A helix that carries hydrophobic and charged side chains close together poses a double problem: a binder must cover the greasy surface without stranding the polar groups beside it, which give up water only at a cost. The site considered here, on a type II toxin-antitoxin system MqsR family toxin from Bacillales, is of this kind, and the binder is a 117-residue nanobody. All structures and binding outcomes are computed from models of the complex, and none is measured.

Target sequence: MSLSLQQQLLEFVKKDQVKKFLDRLRKLDVTFTFDREDESRNRDTMTKLGLMETKEVYDIIRILEYTDYSSGPEENTSPYAPKFFKDGEVWKFGKVVKGLVELEVYIKVCFKEHKGKGYTACISFHEPHSKINYPLK

Starting nanobody: QVQLQESGGGLVQPGGSLRLSCAASGSDFDFYYEGWYRQAPGKQRELVAAILSDGKLLYADSVKGRFTISRDNAKNTVYLQMNSLKPEDTAVYYCTAKLIDDDRQYWGQGTQVTVSS

Modelled complex:
Amino acid sequence: MSLSLQQQLLEFVKKDQVKKFLDRLRKLDVTFTFDREDESRNRDTMTKLGLMETKEVYDIIRILEYTDYSSGPEENTSPYAPKFFKDGEVWKFGKVVKGLVELEVYIKVCFKEHKGKGYTACISFHEPHSKINYPLK
Amino acid sequence: QVQLQESGGGLVQPGGSLRLSCAASGSDFDFYYEGWYRQAPGKQRELVAAILSDGKLLYADSVKGRFTISRDNAKNTVYLQMNSLKPEDTAVYYCTAKLIDDDRQYWGQGTQVTVSS
């Protein structure tokens, strides 16, 4: 696909922003939490892939690359989001994960800075309802 | 905060050359990119050339091979060398920078380039 010069500039900026976020994410502990709406889908996806522990989800999140980026940062607007993360920012990714089967997985991570320290949570890890767009691929 | 100051515009005959300068002032800062846009009367502002923070150079097809963007880091100055100028290059040229530090786009006031007999 041919990109306009303006799109090349915007893509370069977003790519750098995503790379910086992913570098920061790799340095933080990631907690696996469920949005109430997503809880069963997260668990079903882990089961299909053969992932037994949340550490395995965390390991997958640690190897995300900027080409996996889908959207963000965005405000966390879920009325069911964990209280601590309600004012956090949301980042969305997609990744083809190889486990017992191969699945495209939608990944939603929430980030928040509190008292000079960064915190992250994975709040979605499930098969997508609709097509995932990859603007940096 | 960053201030950008263009210079080097003027009137030139077709086939002539001009060098535009864009001096950046303010505290130390890092850029995603620096570049030049131009706007002719009745037309939309368009990107002419950019230098990315990784060193990559981008040019509009209409100026490739004729214009060269460069940077003097010691002077915090970006240049646009414009050779083989055509009447179609007549426009106000704007220097711009997109800063990493505050994620904002900064613009100079513009400098007029007129290519006419």

Numbering runs sequentially along each chain and follows no antibody scheme. In the starting model, the binder's Tyr33, Leu47 and Leu58 together cover target Leu5, Leu9 and Val13, while its Leu52 and Asp54 lie against target Phe12. Binder Tyr32 spans target Val13, Asp16 and Gln17. Hydrogen bonds join binder Tyr37 to target Gln6 and binder Asp103 to target Gln17. Each design is made from, and compared with, the best one so far, called the reference.

The first edit, D103R, replaces the CDR3 aspartate that hydrogen-bonds to target Gln17. It leaves the nanobody a stronger predicted binder and is carried forward. Arg103 rests against target Pro73 and forms a salt bridge with target Glu89. Elsewhere, binder Tyr37 now presses against target Gln6, and binder Ser53 gains a hydrogen bond to target Asp16. The likely advantage is that a long, positive side chain can pair with an acid outside the helix.

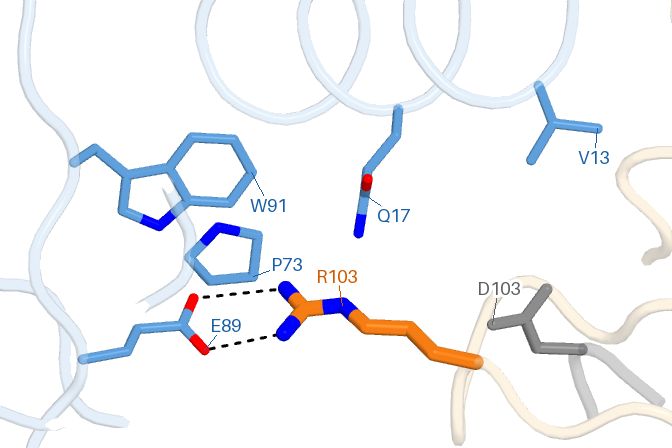
D103R with target Gln17, Pro73, Glu89 and Trp91, drawn like all the close-ups with the old side chain gray, the new one orange and target residues blue. These views use one predicted model apiece and draw its polar contacts as dashes; the text follows the consensus of the predictions, so the two can differ.

K98L and I100N alter two CDR3 residues that touch target Val13 and Lys20, respectively. The pair is classed as affinity-enhancing in the prediction, and both edits enter the reference. Leu98 and Asn100 keep the same partners, and binder Asp30 gains a salt bridge with target Lys20, although the packing of binder Tyr37 against target Gln6 is lost. Leucine plausibly suits a valine neighbour better than lysine does, and asparagine suits a charged one, but their contributions cannot be separated.

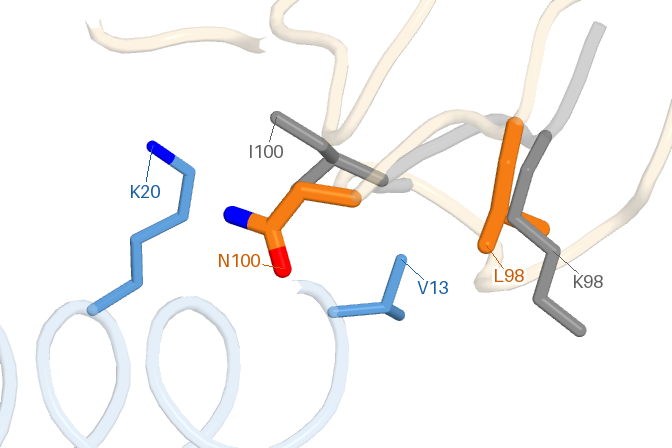
K98L and I100N with target Val13 and Lys20.

The next design combines Y33F, at the CDR1 tyrosine covering target Leu9 and Val13, with L52Y, at the CDR2 leucine against target Phe12. The computed verdict is a greatly impaired binder, and the reference stands. The nanobody docks differently, with Phe33 on target Thr47 and Tyr52 lying against target Arg43 and Thr47 while hydrogen-bonding to target Asp44 and Thr47. The missing hydroxyl, the added bulk or both may spoil the original fit, and the new contacts do not compensate.

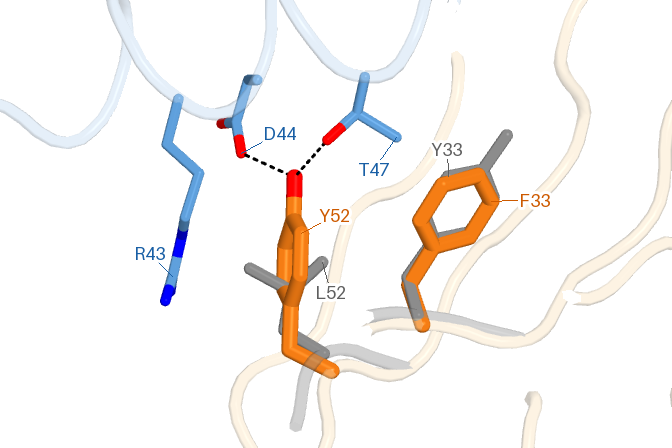
Y33F and L52Y with target Arg43, Asp44 and Thr47, the reference superposed on the variant.

L52V shortens that same leucine on target Phe12, while S53D replaces the serine bonded to target Asp16. Relative to the reference, this design is predicted to bind far worse. No reliable docking emerges, so new contacts cannot be assigned. A carboxylate facing target Asp16 would probably turn a hydrogen bond into repulsion, though the valine may share the blame.

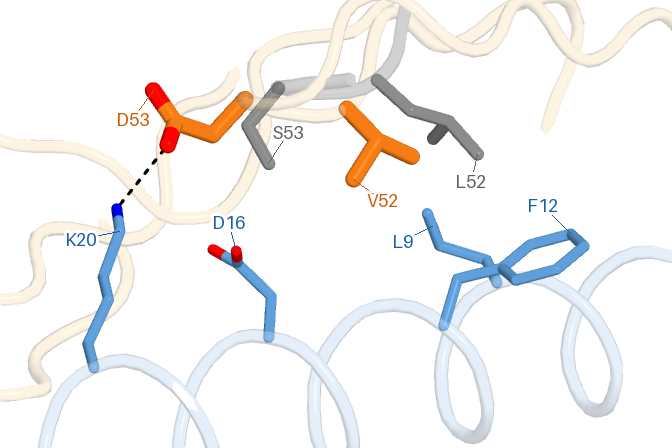
L52V and S53D with target Leu9, Phe12, Asp16 and Lys20.

D30S and R103K act on the binder's salt bridges to target Lys20 and Glu89, respectively. The pair is instructive because it sharply impairs predicted binding, leaving the nanobody without a dependable placement. Serine gives up the charge, whereas lysine keeps its charge but lacks the reach and hydrogen-bonding geometry of arginine. Either change could account for the loss.

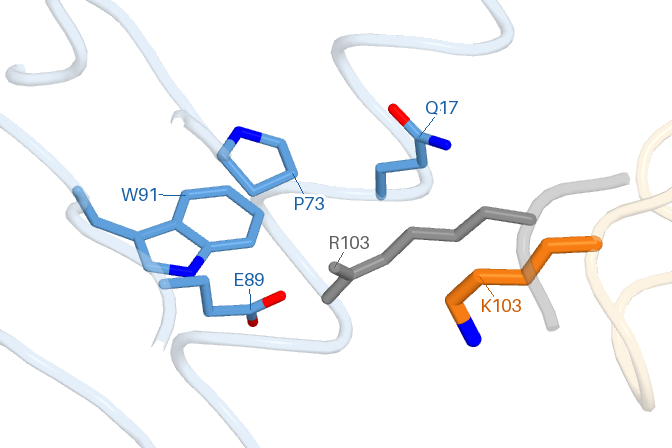
R103K with target Gln17, Pro73, Glu89 and Trp91.

Y32N exchanges a CDR1 ring that now lies across target Val13, Asp16, Gln17 and Lys20 for a small amide. The edit leaves the nanobody a weaker predicted binder and is set aside. Asn32 touches target Phe12 and Val13 and hydrogen-bonds to target Asp16, but binder Ser53 loses its own bond to that aspartate. In this setting, one hydrogen bond seems merely to replace another while the ring's broad coverage is surrendered.

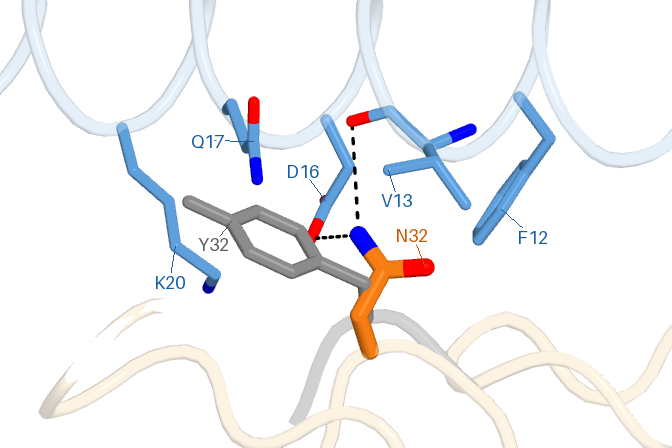
Y32N with target Phe12, Val13, Asp16, Gln17 and Lys20.

Y33E and L98K change two binder residues that converge on target Val13, the tyrosine also touching target Leu9. The prediction classes the pair as strongly affinity-reducing, and it yields no trustworthy arrangement of the complex. Both edits bring charge to a hydrophobic surface, where the cost of shedding water would probably go unrepaid.

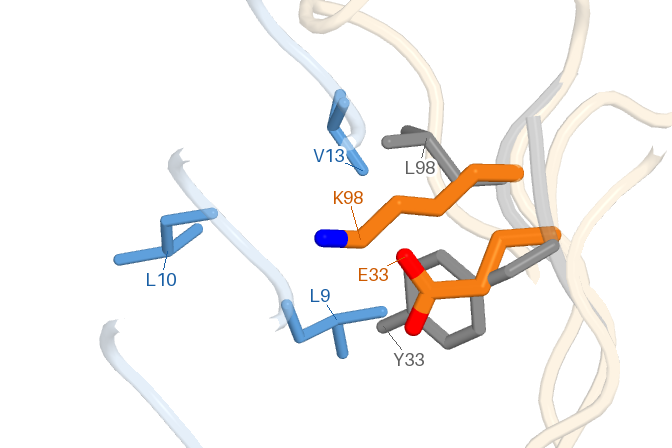
Y33E and L98K, overlaid on the reference pose, with target Leu9, Leu10 and Val13.

D54A trims the CDR2 aspartate that lies against target Phe12. The modelled verdict is an impaired binder. Ala54 makes no persistent contact with the target, and binder Asn100 loses touch with target Lys20. Although alanine is more hydrophobic, it appears too short to reach the ring; the aspartate may also help to shape its loop.

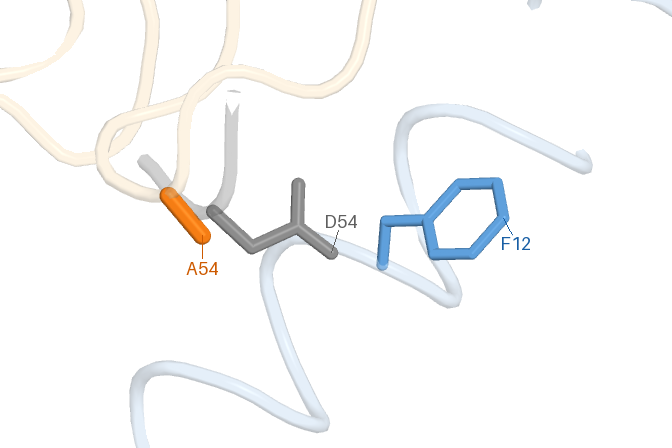
D54A with target Phe12.

Y33R puts arginine in place of the tyrosine over target Leu9 and Val13. Compared with the reference, it is expected to bind far worse, and no binding mode can be assigned with confidence. Because this edit stands alone, it shows that binder position 33 is sensitive in its own right. A flexible, charged side chain is presumably a poor substitute for an aromatic ring on this aliphatic patch.

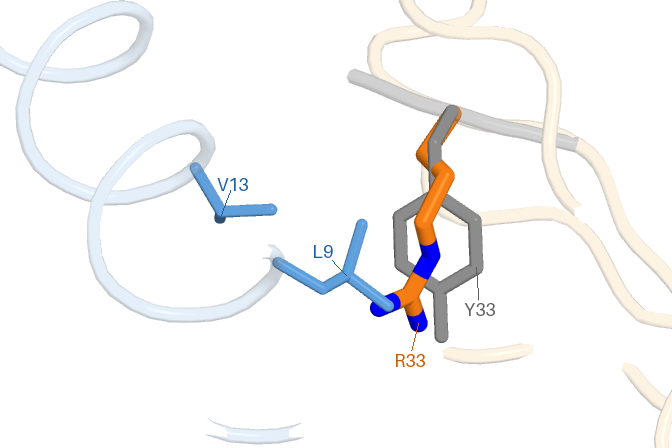
Y33R, overlaid on the reference pose, with target Leu9 and Val13.

F31W enlarges a CDR1 residue that only grazes target Asp16 and Lys20, and D54K reverses the charge next to target Phe12. Together they impair modelled binding. Trp31 just brushes target Lys20, Lys54 sits near target Lys19, and binder Asn100 again parts from target Lys20. Repulsion between Lys54 and its positive neighbour is a reasonable suspect, as is the loss of the Phe12 contact, which D54A also suffers. The tryptophan's share is unknown.

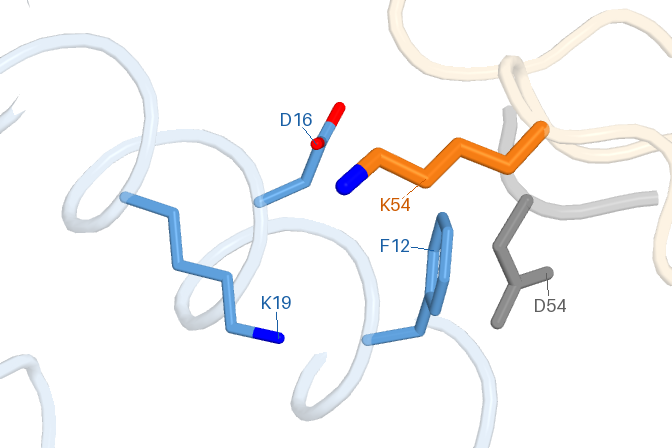
D54K with target Phe12, Asp16 and Lys19.

F31P changes the same lightly engaged phenylalanine, this time alongside L52V at the leucine on target Phe12. These edits leave the nanobody a much weaker predicted binder. Val52 still reaches target Phe12, and binder Ala50 picks up target Leu9, but Pro31 has no lasting contact and the salt bridge from binder Asp30 to target Lys20 disappears. Proline may distort CDR1 enough to displace its neighbour, although valine, present in both this design and the earlier S53D pair, cannot be cleared.

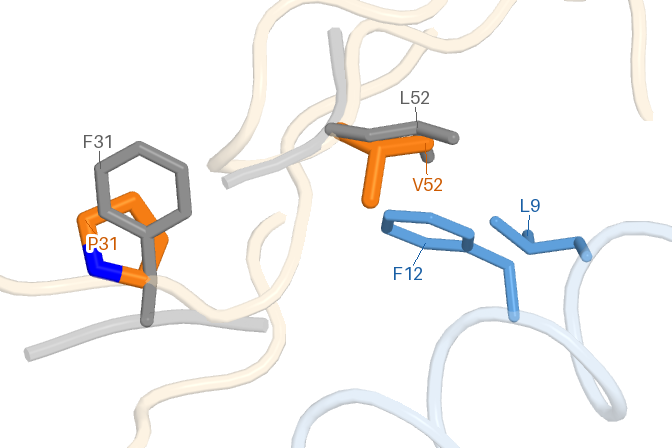
F31P and L52V with target Leu9 and Phe12.

Y33L and L58F redistribute aromatic bulk around target Leu9, which the old tyrosine touches along with target Val13, and the old leucine along with target Leu5. The computed classification is strongly affinity-reducing, with no well-defined complex to inspect. Both replacements are hydrophobic, which suggests that this patch asks for a particular shape as well as a nonpolar surface.

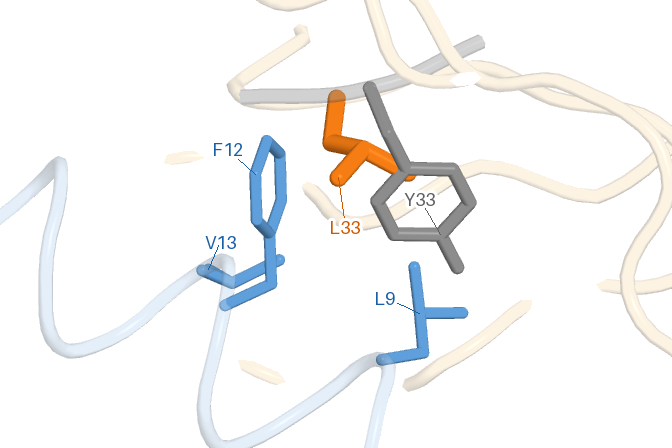
Y33L with target Leu9, Phe12 and Val13.

K56N and Y59L fall in CDR2, where the lysine has no consistent target contact and the tyrosine only skims target Leu5. Relative to the reference, the design is predicted to bind better, and both edits are kept. Asn56 remains unengaged, and Leu59 skims the same target leucine. The contacts do not explain the gain.

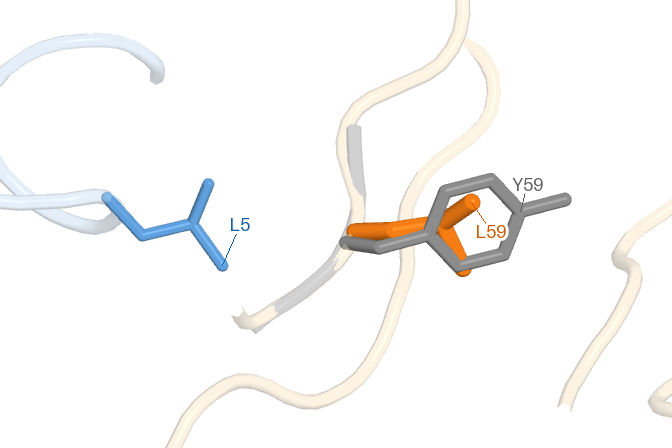
Y59L with target Leu5.

S53R replaces a serine that touches target Phe12 and hydrogen-bonds to target Asp16, while L98F replaces the leucine on target Val13. The combination severely impairs predicted binding, and the nanobody finds no convincing position. Arginine might in principle pair with the aspartate, and phenylalanine with the valine, but both add bulk where smaller residues already make contact. Crowding at either site is a plausible cause.

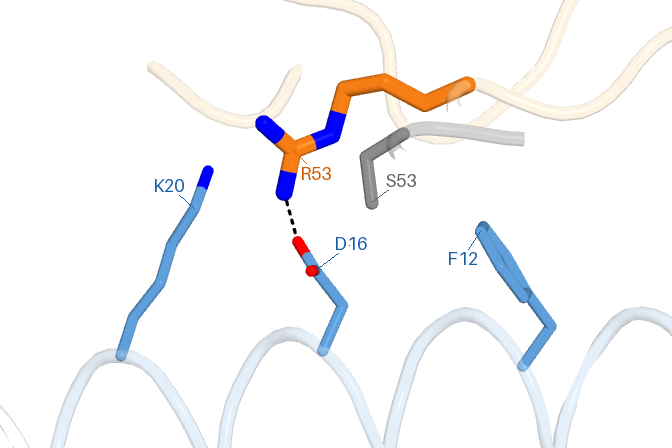
S53R with target Phe12, Asp16 and Lys20.

Y32N is now made in the updated reference, whose tyrosine still spans target Val13, Asp16, Gln17 and Lys20. It again leaves the nanobody a weaker predicted binder. As before, Asn32 meets target Phe12 and Val13 and bonds to target Asp16, while binder Ser53 loses its hydrogen bond. The edits at binder positions 56 and 59 evidently do not make this exchange worthwhile.

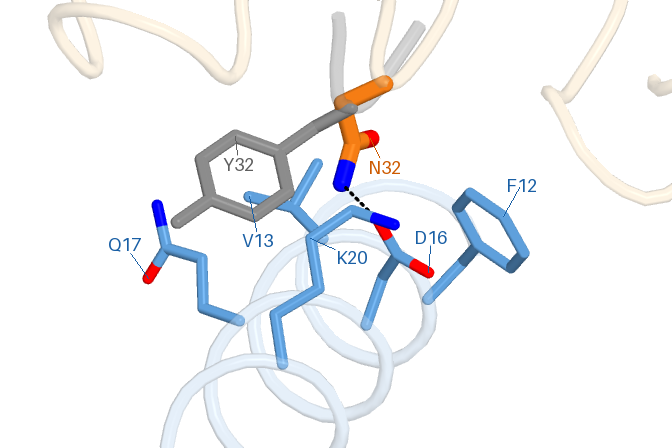
Y32N with target Phe12, Val13, Asp16, Gln17 and Lys20.

Another design pairs Y32N, at that same broadly contacting tyrosine, with E34M, at a CDR1 glutamate that has no regular target partner. It is classed as affinity-enhancing in the prediction and becomes the reference. Asn32 hydrogen-bonds to target Asp16, binder Ser53 keeps its bond, and the backbone of binder Phe31 gains one to target Lys20. Since Y32N alone loses against the same reference, E34M makes the difference, yet Met34 has no stable target contact. It may act within the nanobody, settling CDR1 in a shape that suits asparagine. Whether it would also help alongside Tyr32 is untested.

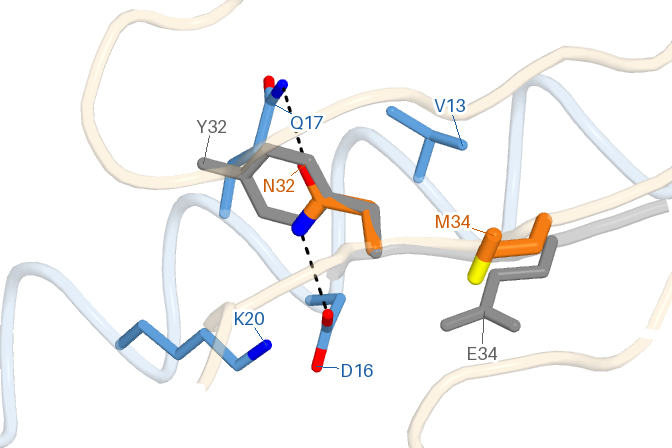
Y32N and E34M with target Val13, Asp16, Gln17 and Lys20.

N32P replaces the asparagine bonded to target Asp16, and R103Y replaces the arginine that touches target Gln17 and Pro73 and pairs with target Glu89. The computed verdict is a greatly impaired binder. Pro32 rests on target Asp16, while Tyr103 lies against target Val13 and Gln17, hydrogen-bonding to Asp16 and the Gln17 backbone. Binder Asn100 gains a hydrogen bond to target Lys20, but those made by binder Phe31 and Ser53 are gone. The new interactions apparently cannot repay the loss of the salt bridge and the established polar network.

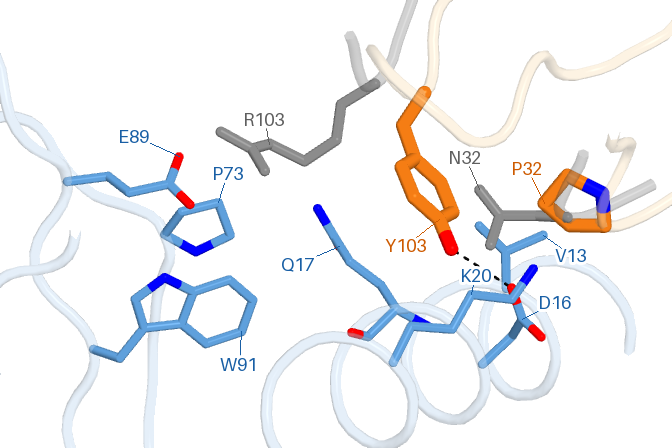
N32P and R103Y with target Val13, Asp16, Gln17, Lys20, Pro73 and Glu89.

The best design overall therefore carries Y32N, E34M, K56N, Y59L, K98L, I100N and D103R. It is predicted to bind far better than the starting nanobody, and its interface is modelled with confidence.

Final nanobody: QVQLQESGGGLVQPGGSLRLSCAASGSDFDFNYMGWYRQAPGKQRELVAAILSDGNLLLADSVKGRFTISRDNAKNTVYLQMNSLKPEDTAVYYCTALLNDDRRQYWGQGTQVTVSS

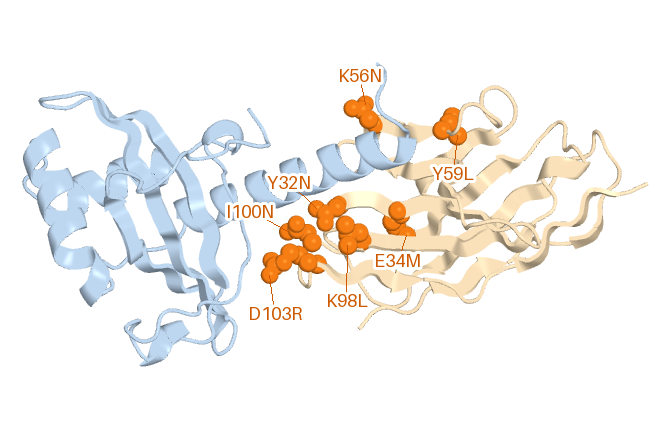
The whole final complex, with the target pale blue, the binder pale orange and the side chains that differ from the start as orange spheres.

Against this target, the predictions favor a closely fitted hydrophobic centre. Binder Tyr33 covers target Leu9 and Val13, binder Leu47 and Leu58 cover target Leu5 and Leu9, and binder Leu52 and Leu98 meet target Phe12 and Val13, respectively. Every design that replaces Tyr33 or Leu52 fares far worse, although only Y33R isolates a single position. Charge and changes of size are best avoided here.

Around that centre, the predictions favor matched polar partners: arginine at binder position 103 for target Glu89, aspartate at 30 for target Lys20, tyrosine at 37 for target Gln6, and a small hydrogen-bond donor, serine, at 53 for target Asp16. Aspartate at binder position 54 is preferred to alanine beside target Phe12, and a positive charge there risks repulsion from target Lys19. Asparagine at binder position 32 is favored only in company with Met34, and both designs with proline at 31 or 32 fare badly. Residues with little or no target contact, at binder position 34 and the pair 56 and 59, also affect predicted binding, so an edit should be judged in the setting of the loop that carries it.